# Fitting a minibinder to the acidic face of an acyl carrier protein

The surface covered by the binder was a largely helical patch on an acyl carrier protein from Burkholderiales, where exposed leucines and isoleucines lay among aspartates and glutamates. The binder, a 71-residue miniprotein, met this patch with its second and third helices and the loop between them.

Target sequence: MEYQTRVIQLVTEALQTAKTVTPSKLLVEELGFDSIGLLELMASVEDEFDMIVTLDEARAIRSVQQLIDAVRRHLATLVAPQAAGGAHVFAG

Starting binder sequence: MSRAERIFLRVLDYIAEKGFPPLFNPGFIRELYKRIEFLVDDGFSDDEIMEIMKKFVDRRYAIFVRREARQ

Predicted complex (target, then binder):
């Protein structure tokens, strides 16, 4: 759950101008990311979560929710092969 | 040579000068070029693109170092 807040923070910091970032927002059409902004955002996510995002993957990420989902999938591979949907099972 | 190729060579020189040779793998090299082309299409200056690519390279190397440290 904290990772969702961190992703939203990273998106907000990358924009500097948008005040409301919600999971449903489209990165390009609604939040106004250009190519530099998108790549800087992906770089920030990679650094924060120690993950690798290729350009093709970055271009496929259209919404904030999809970015959150990509981070969730990465974090799930670090903890266990089990689905991240069981987050309520773990305290930590 | 094309604008993207010129910038690409500058980025490779940067990687070499910084001492990041582990980033000289074919997958990463292809990724560099694709990102440069993506930025060139949006009308940024060469220097703007170089600054973005230097940051990208630095960040990917930092990830590499962190992962190597875990071994």
């Amino acid at each position: 759950m904290e990772y969702q807040t961190r992703v939203i923070q990273l998106v907000t910091e990358a924009l500097q101008t948008a005040k409301t970032v919600t999971p449903s927002k489209l990165l390009v059409e609604e939040l106004g990311f250009d190519s530099i902004g998108l790549l800087e955002l992906m770089a920030s996510v990679e650094d924060e979560f120690d993950m690798i995002v290729t350009l093709d993957e970055a271009r496929a990420i259209r919404s904030v929710q999809q970015l959150i989902d990509a981070v969730r999938r990465h974090l799930a591979t670090l903890v266990a092969p089990q689905a991240a949907g069981g987050a309520h099972v773990f305290a930590g | 040579m094309s604008r993207a190729e010129r910038i690409f060579l500058r980025v490779l020189d940067y990687i070499a000068e910084k001492g990041f040779p582990p980033l000289f793998n074919p997958g990463f090299i292809r990724e560099l070029y694709k990102r440069i082309e993506f930025l060139v299409d949006d009308g940024f200056s060469d220097d703007e693109i170089m600054e973005i690519m230097k940051k990208f390279v630095d960040r990917r190397y930092a990830i590499f170092v962190r992962r190597e440290a875990r071994q």

Every structure and every effect on binding described here came from a computational model, and none was measured. Each variant was made from the best design so far and compared with it, and substitutions were carried forward only when they improved the prediction.

## Helix 2 and its neighbors

In silico, R35I lowered affinity for the target. In helix 2 of the binder, Arg35 had hydrogen-bonded to the backbone of target Val53 and rested against target Leu55. Isoleucine touched target Leu39 and Leu55, but its side chain could not form that bond, and binder Glu31 and Phe38 also lost some packing. The added nonpolar contact apparently did not repay these losses.

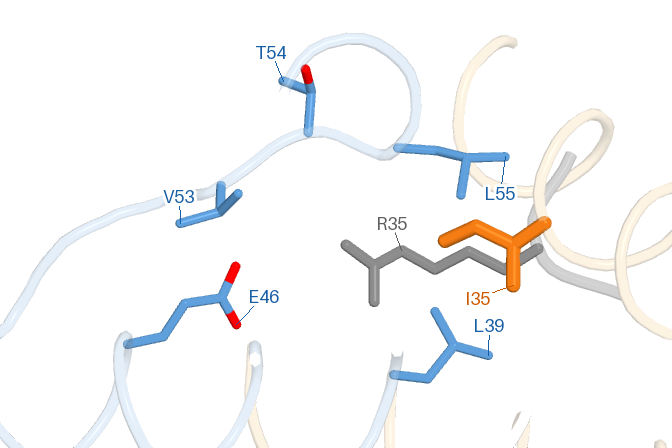
R35I near target Leu39, Val53 and Leu55, with the old side chain in gray, the new one in orange and target residues in blue. These views use one predicted model apiece and draw its polar contacts as dashes; a bond that most other predictions lack is treated as absent in the text.

The predicted interaction of the R60F/R70N variant was far weaker than that of the starting design. In helix 3, binder Arg60 had formed a salt bridge with target Glu46, lain against target Ile52 and bonded to the backbone of target Val53, while binder Arg70 paired with target Asp50. The variant could not be placed reliably on the target. Loss of charge pairing was a likely cause, although neither substitution was tested alone.

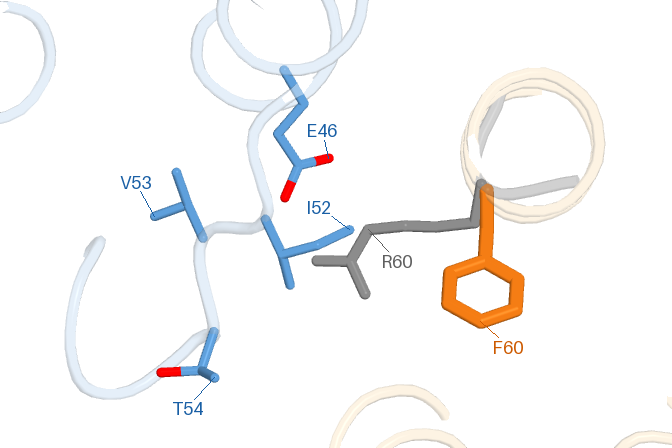
R60F, with the variant superimposed on the earlier pose, near target Glu46, Ile52 and Val53.

The binder bearing K34A/L39Q was predicted to fall far short of the starting design. Binder Lys34 had paired with target Asp56, and binder Leu39 had fitted against target Ser35 and Leu39. The model no longer settled on a binding mode, perhaps because a salt bridge was gone, because a packing residue had become polar, or both.

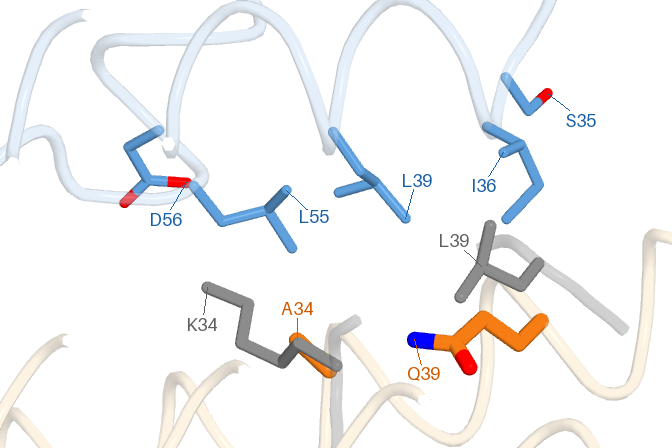
K34A/L39Q among target Ser35, Ile36, Leu39, Leu55 and Asp56.

In the calculations, L39N/F44H reduced affinity. Binder Asn39 made no consistent contact where leucine had met target Ser35 and Leu39, whereas His44, in the binder's loop, still leaned on target Ile36 as phenylalanine had. Binder Asp42 and Ile52 lost packing as well. The pattern suggested a need for a nonpolar side chain at binder position 39, though histidine may have contributed.

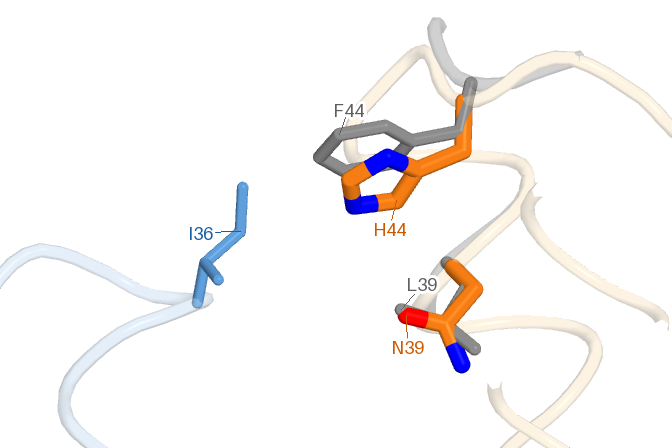
L39N/F44H beside target Ile36, with the old binder superimposed on the new pose.

The modelled interaction of the E31R variant lost a great deal of strength against the starting design. Binder Glu31, in helix 2, had lain against target Thr54 and Leu55 and hydrogen-bonded to the backbone of the latter. A carboxylate can accept a bond from a backbone NH, while an arginine side chain cannot. This may explain why no dependable complex emerged despite the target's negative charge.

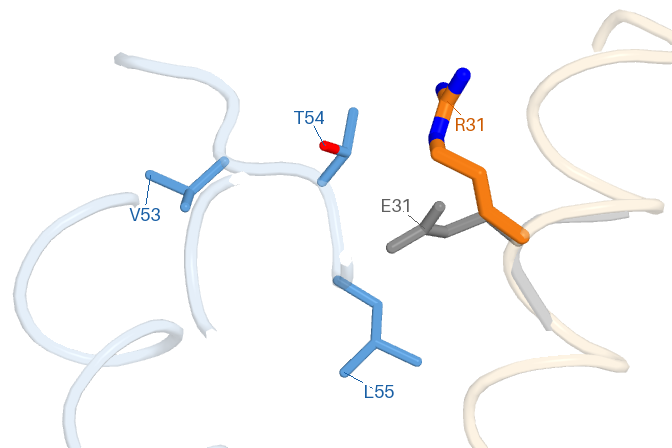
E31R, with the variant overlaid on the earlier pose, near target Val53, Thr54 and Leu55.

## The nonpolar contacts of helices 2 and 3

The binder bearing I63Y outperformed the starting design in the prediction. Like isoleucine, the tyrosine in helix 3 rested on target Ile52, and its broader ring may have covered that residue better. Elsewhere, binder Phe38 gained contact with target Leu38, and binder Arg67 lost a bond to the backbone of target Asp50, so the contacts offered no simple explanation. I63Y was carried forward.

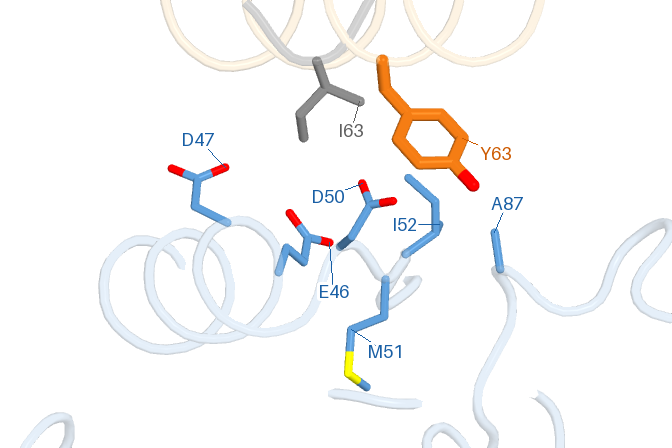
I63Y near target Glu46, Asp50, Met51 and Ile52.

In silico, F38K sharply lowered affinity relative to the I63Y design. Binder Phe38 had reached from helix 2 into a site lined by target Ser35, Leu38, Leu39, Leu55 and Arg59. Lysine left the binder's placement uncertain, probably because it filled the site poorly and brought a positive charge among leucines and beside an arginine.

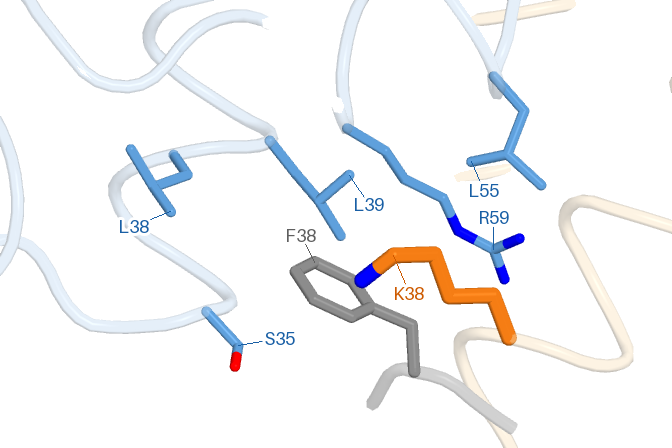
F38K among target Ser35, Leu38, Leu39, Leu55 and Arg59.

The computed interaction of the E31I/L39V variant was much weaker than that of the best design so far. Isoleucine could not reproduce the bond from binder Glu31 to the backbone of target Leu55, and valine had less reach than the leucine that had touched target Ser35, Ile36 and Leu39. Either change could have accounted for the lack of a well-defined complex.

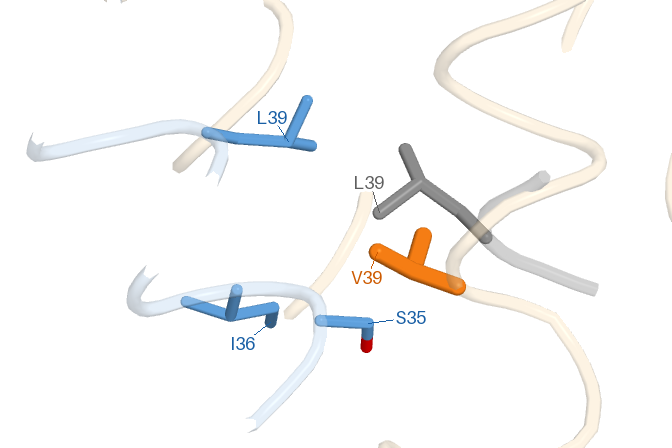
L39V beside target Ser35, Ile36 and Leu39.

## Helix 3 and the adjoining contacts

The binder bearing E51R was predicted to surpass the best design so far. Binder Glu51 had made no lasting contact, but arginine formed a salt bridge with target Glu40, and binder Lys55, one helical turn away, now did the same. Reversing the charge plausibly turned repulsion into attraction. E51R was kept alongside I63Y.

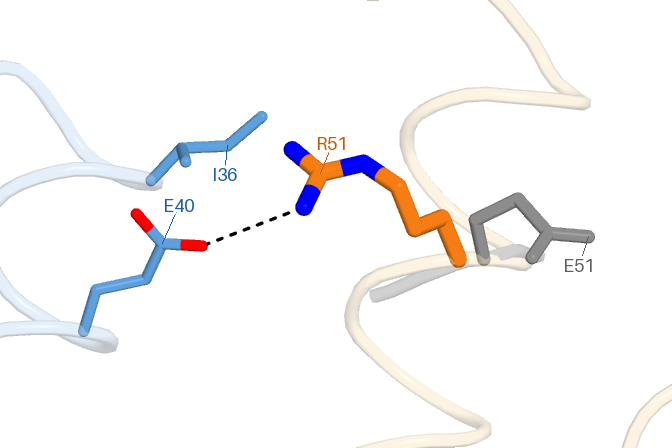
E51R near target Ile36 and Glu40.

In the model, R59N decreased affinity. Binder Arg59, in helix 3, had stretched across target Ala43 and paired with target Asp47, whereas the shorter, neutral asparagine only grazed the alanine. A new contact between binder Tyr63 and target Met51 seemingly failed to compensate.

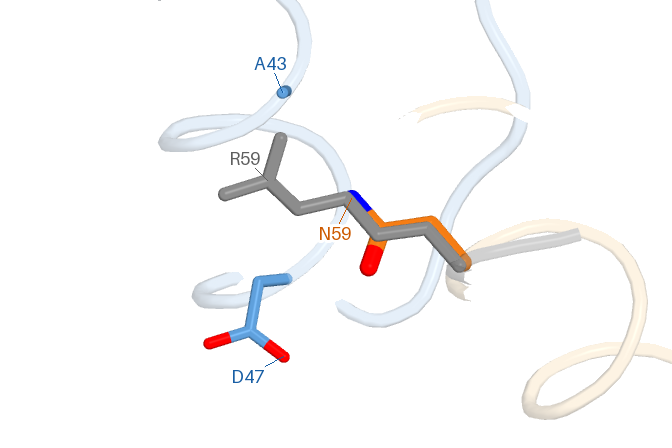
R59N beside target Ala43 and Asp47.

The predicted interaction of the F38L/Y63N variant lost considerable strength against the best design so far. Binder Phe38 had occupied the target's leucine-lined site, and binder Tyr63 had covered target Asp50 and Ile52. With both rings gone, no trustworthy arrangement was found. Reduced packing was the likely reason, but the share due to each substitution remained unknown.

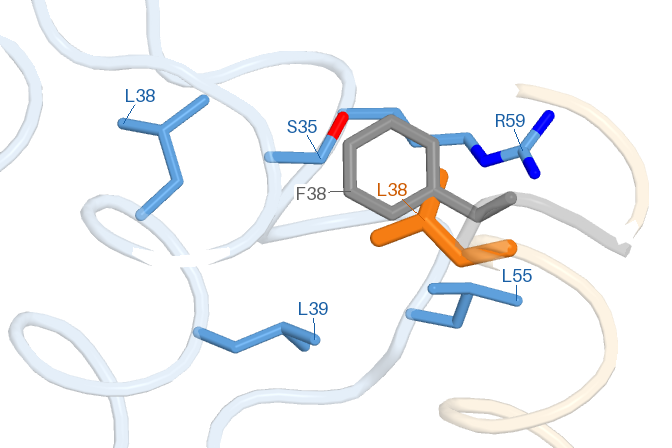
F38L among target Leu38, Leu39, Leu55 and Arg59.

## The loop and the edges of the interface

The binder bearing F44K/I52Q outperformed the best design so far in the calculations. In the binder's loop, Phe44 had merely touched target Asp34 and Ile36; lysine formed a salt bridge with the aspartate and still lay along the isoleucine. In helix 3, binder Gln52 likewise kept contact with target Ile36 while replacing simple packing against target Glu40 with a hydrogen bond. Both side chains seemed suited to a border between nonpolar and acidic surface, although binder Asp42 now sat near the like charge of target Asp34. The pair was carried forward, its individual effects unresolved.

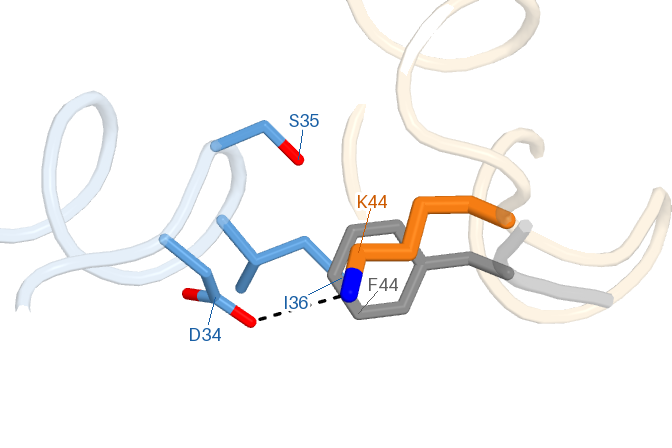
F44K near target Asp34, Ser35 and Ile36.

In silico, R67H left affinity essentially unchanged. Binder Arg67, late in helix 3, had no stable partner by this stage. Histidine hydrogen-bonded to target Asp50, but binder Arg70 lost its salt bridge to the same residue, and the two effects may have cancelled. The substitution was not retained.

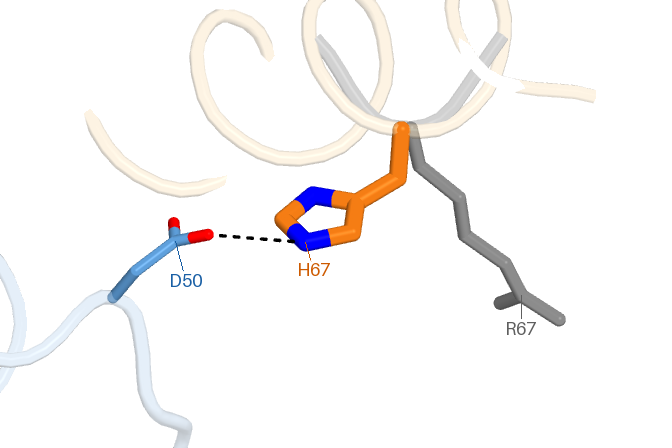
R67H beside target Asp50.

The modelled interaction of the D42Y/R60H variant was far weaker than that of the best design so far. Binder Asp42, in helix 2, had hydrogen-bonded to both the side chain and backbone of target Ser35, while binder Arg60 engaged target Glu46 and Ile52. The variant had no clear binding mode. Disrupting these contacts presumably outweighed any relief of repulsion from target Asp34.

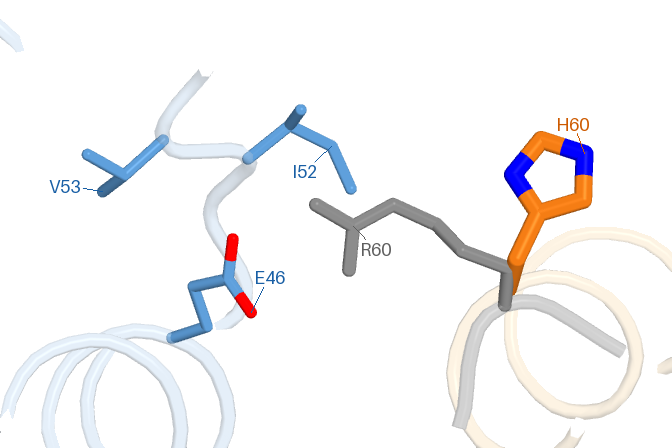
R60H, with the variant superimposed on the earlier pose, near target Glu46, Ile52 and Val53.

The binder bearing E48Y was predicted to underperform the best design so far by a wide margin. In helix 3, tyrosine settled against target Ile36, which binder Glu48 had only brushed. However, target Ser35 lost its packing with binder Leu39 and its backbone bond to binder Asp42. The bulky ring may have gained its own contact by displacing more useful ones.

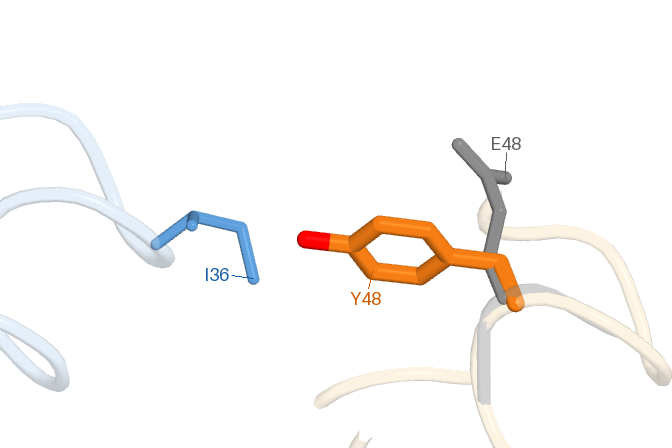
E48Y beside target Ile36, with the old binder overlaid on the new pose.

In the model, R66A made little difference to affinity. Alanine removed the salt bridge from binder Arg66, in helix 3, to target Asp50, while binder Arg59 gained a bond to the backbone of target Ala43. The bridge was perhaps dispensable, or its loss was offset. Arg66 stayed in the binder.

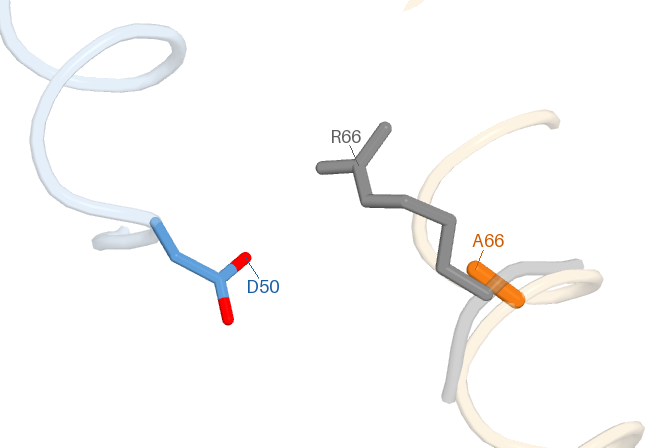
R66A beside target Asp50.

## The interface as a whole

The best design overall was F44K/E51R/I52Q/I63Y. Its interface was modelled with confidence, and its predicted binding was far better than that of the starting design.

Final binder sequence: MSRAERIFLRVLDYIAEKGFPPLFNPGFIRELYKRIEFLVDDGKSDDEIMRQMKKFVDRRYAYFVRREARQ

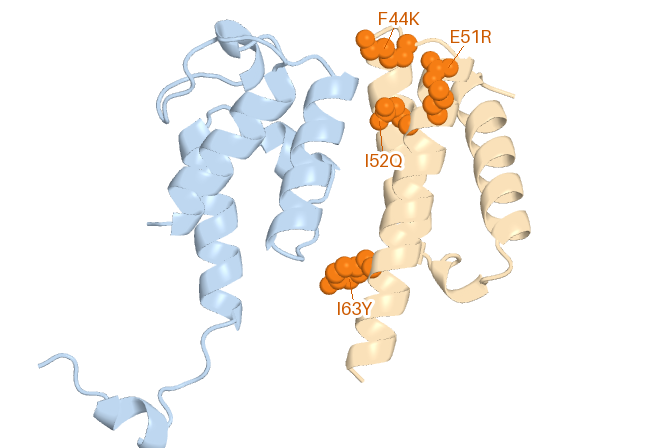
The final complex, with the target in pale blue, the binder in pale orange and side chains that differ from the start as orange spheres.

Along the binder's helix 2, the predictions favored an aromatic Phe38 among the target's leucines, with Glu31 and Arg35 hydrogen-bonding to the target backbone. Along helix 3, they favored a long, positive side chain at position 59 and a tyrosine at 63. Evidence from paired substitutions also supported keeping binder Leu39 for packing, Asp42 for hydrogen bonds to target Ser35, and Lys34 and Arg60 for salt bridges.

Near target Asp34 and Glu40, the preference was for long basic or polar side chains, supplied by binder Lys44, Arg51 and Gln52. In the final model, binder Lys55 rather than Arg51 held the bridge to target Glu40, so local charge may have mattered more than a particular pairing. Binder positions 66 and 67 tolerated the changes tried. The predictions disfavored placing positive charge at binder position 31 or 38, trading bonds to the target backbone for nonpolar contact, and adding a bulky ring at binder position 48.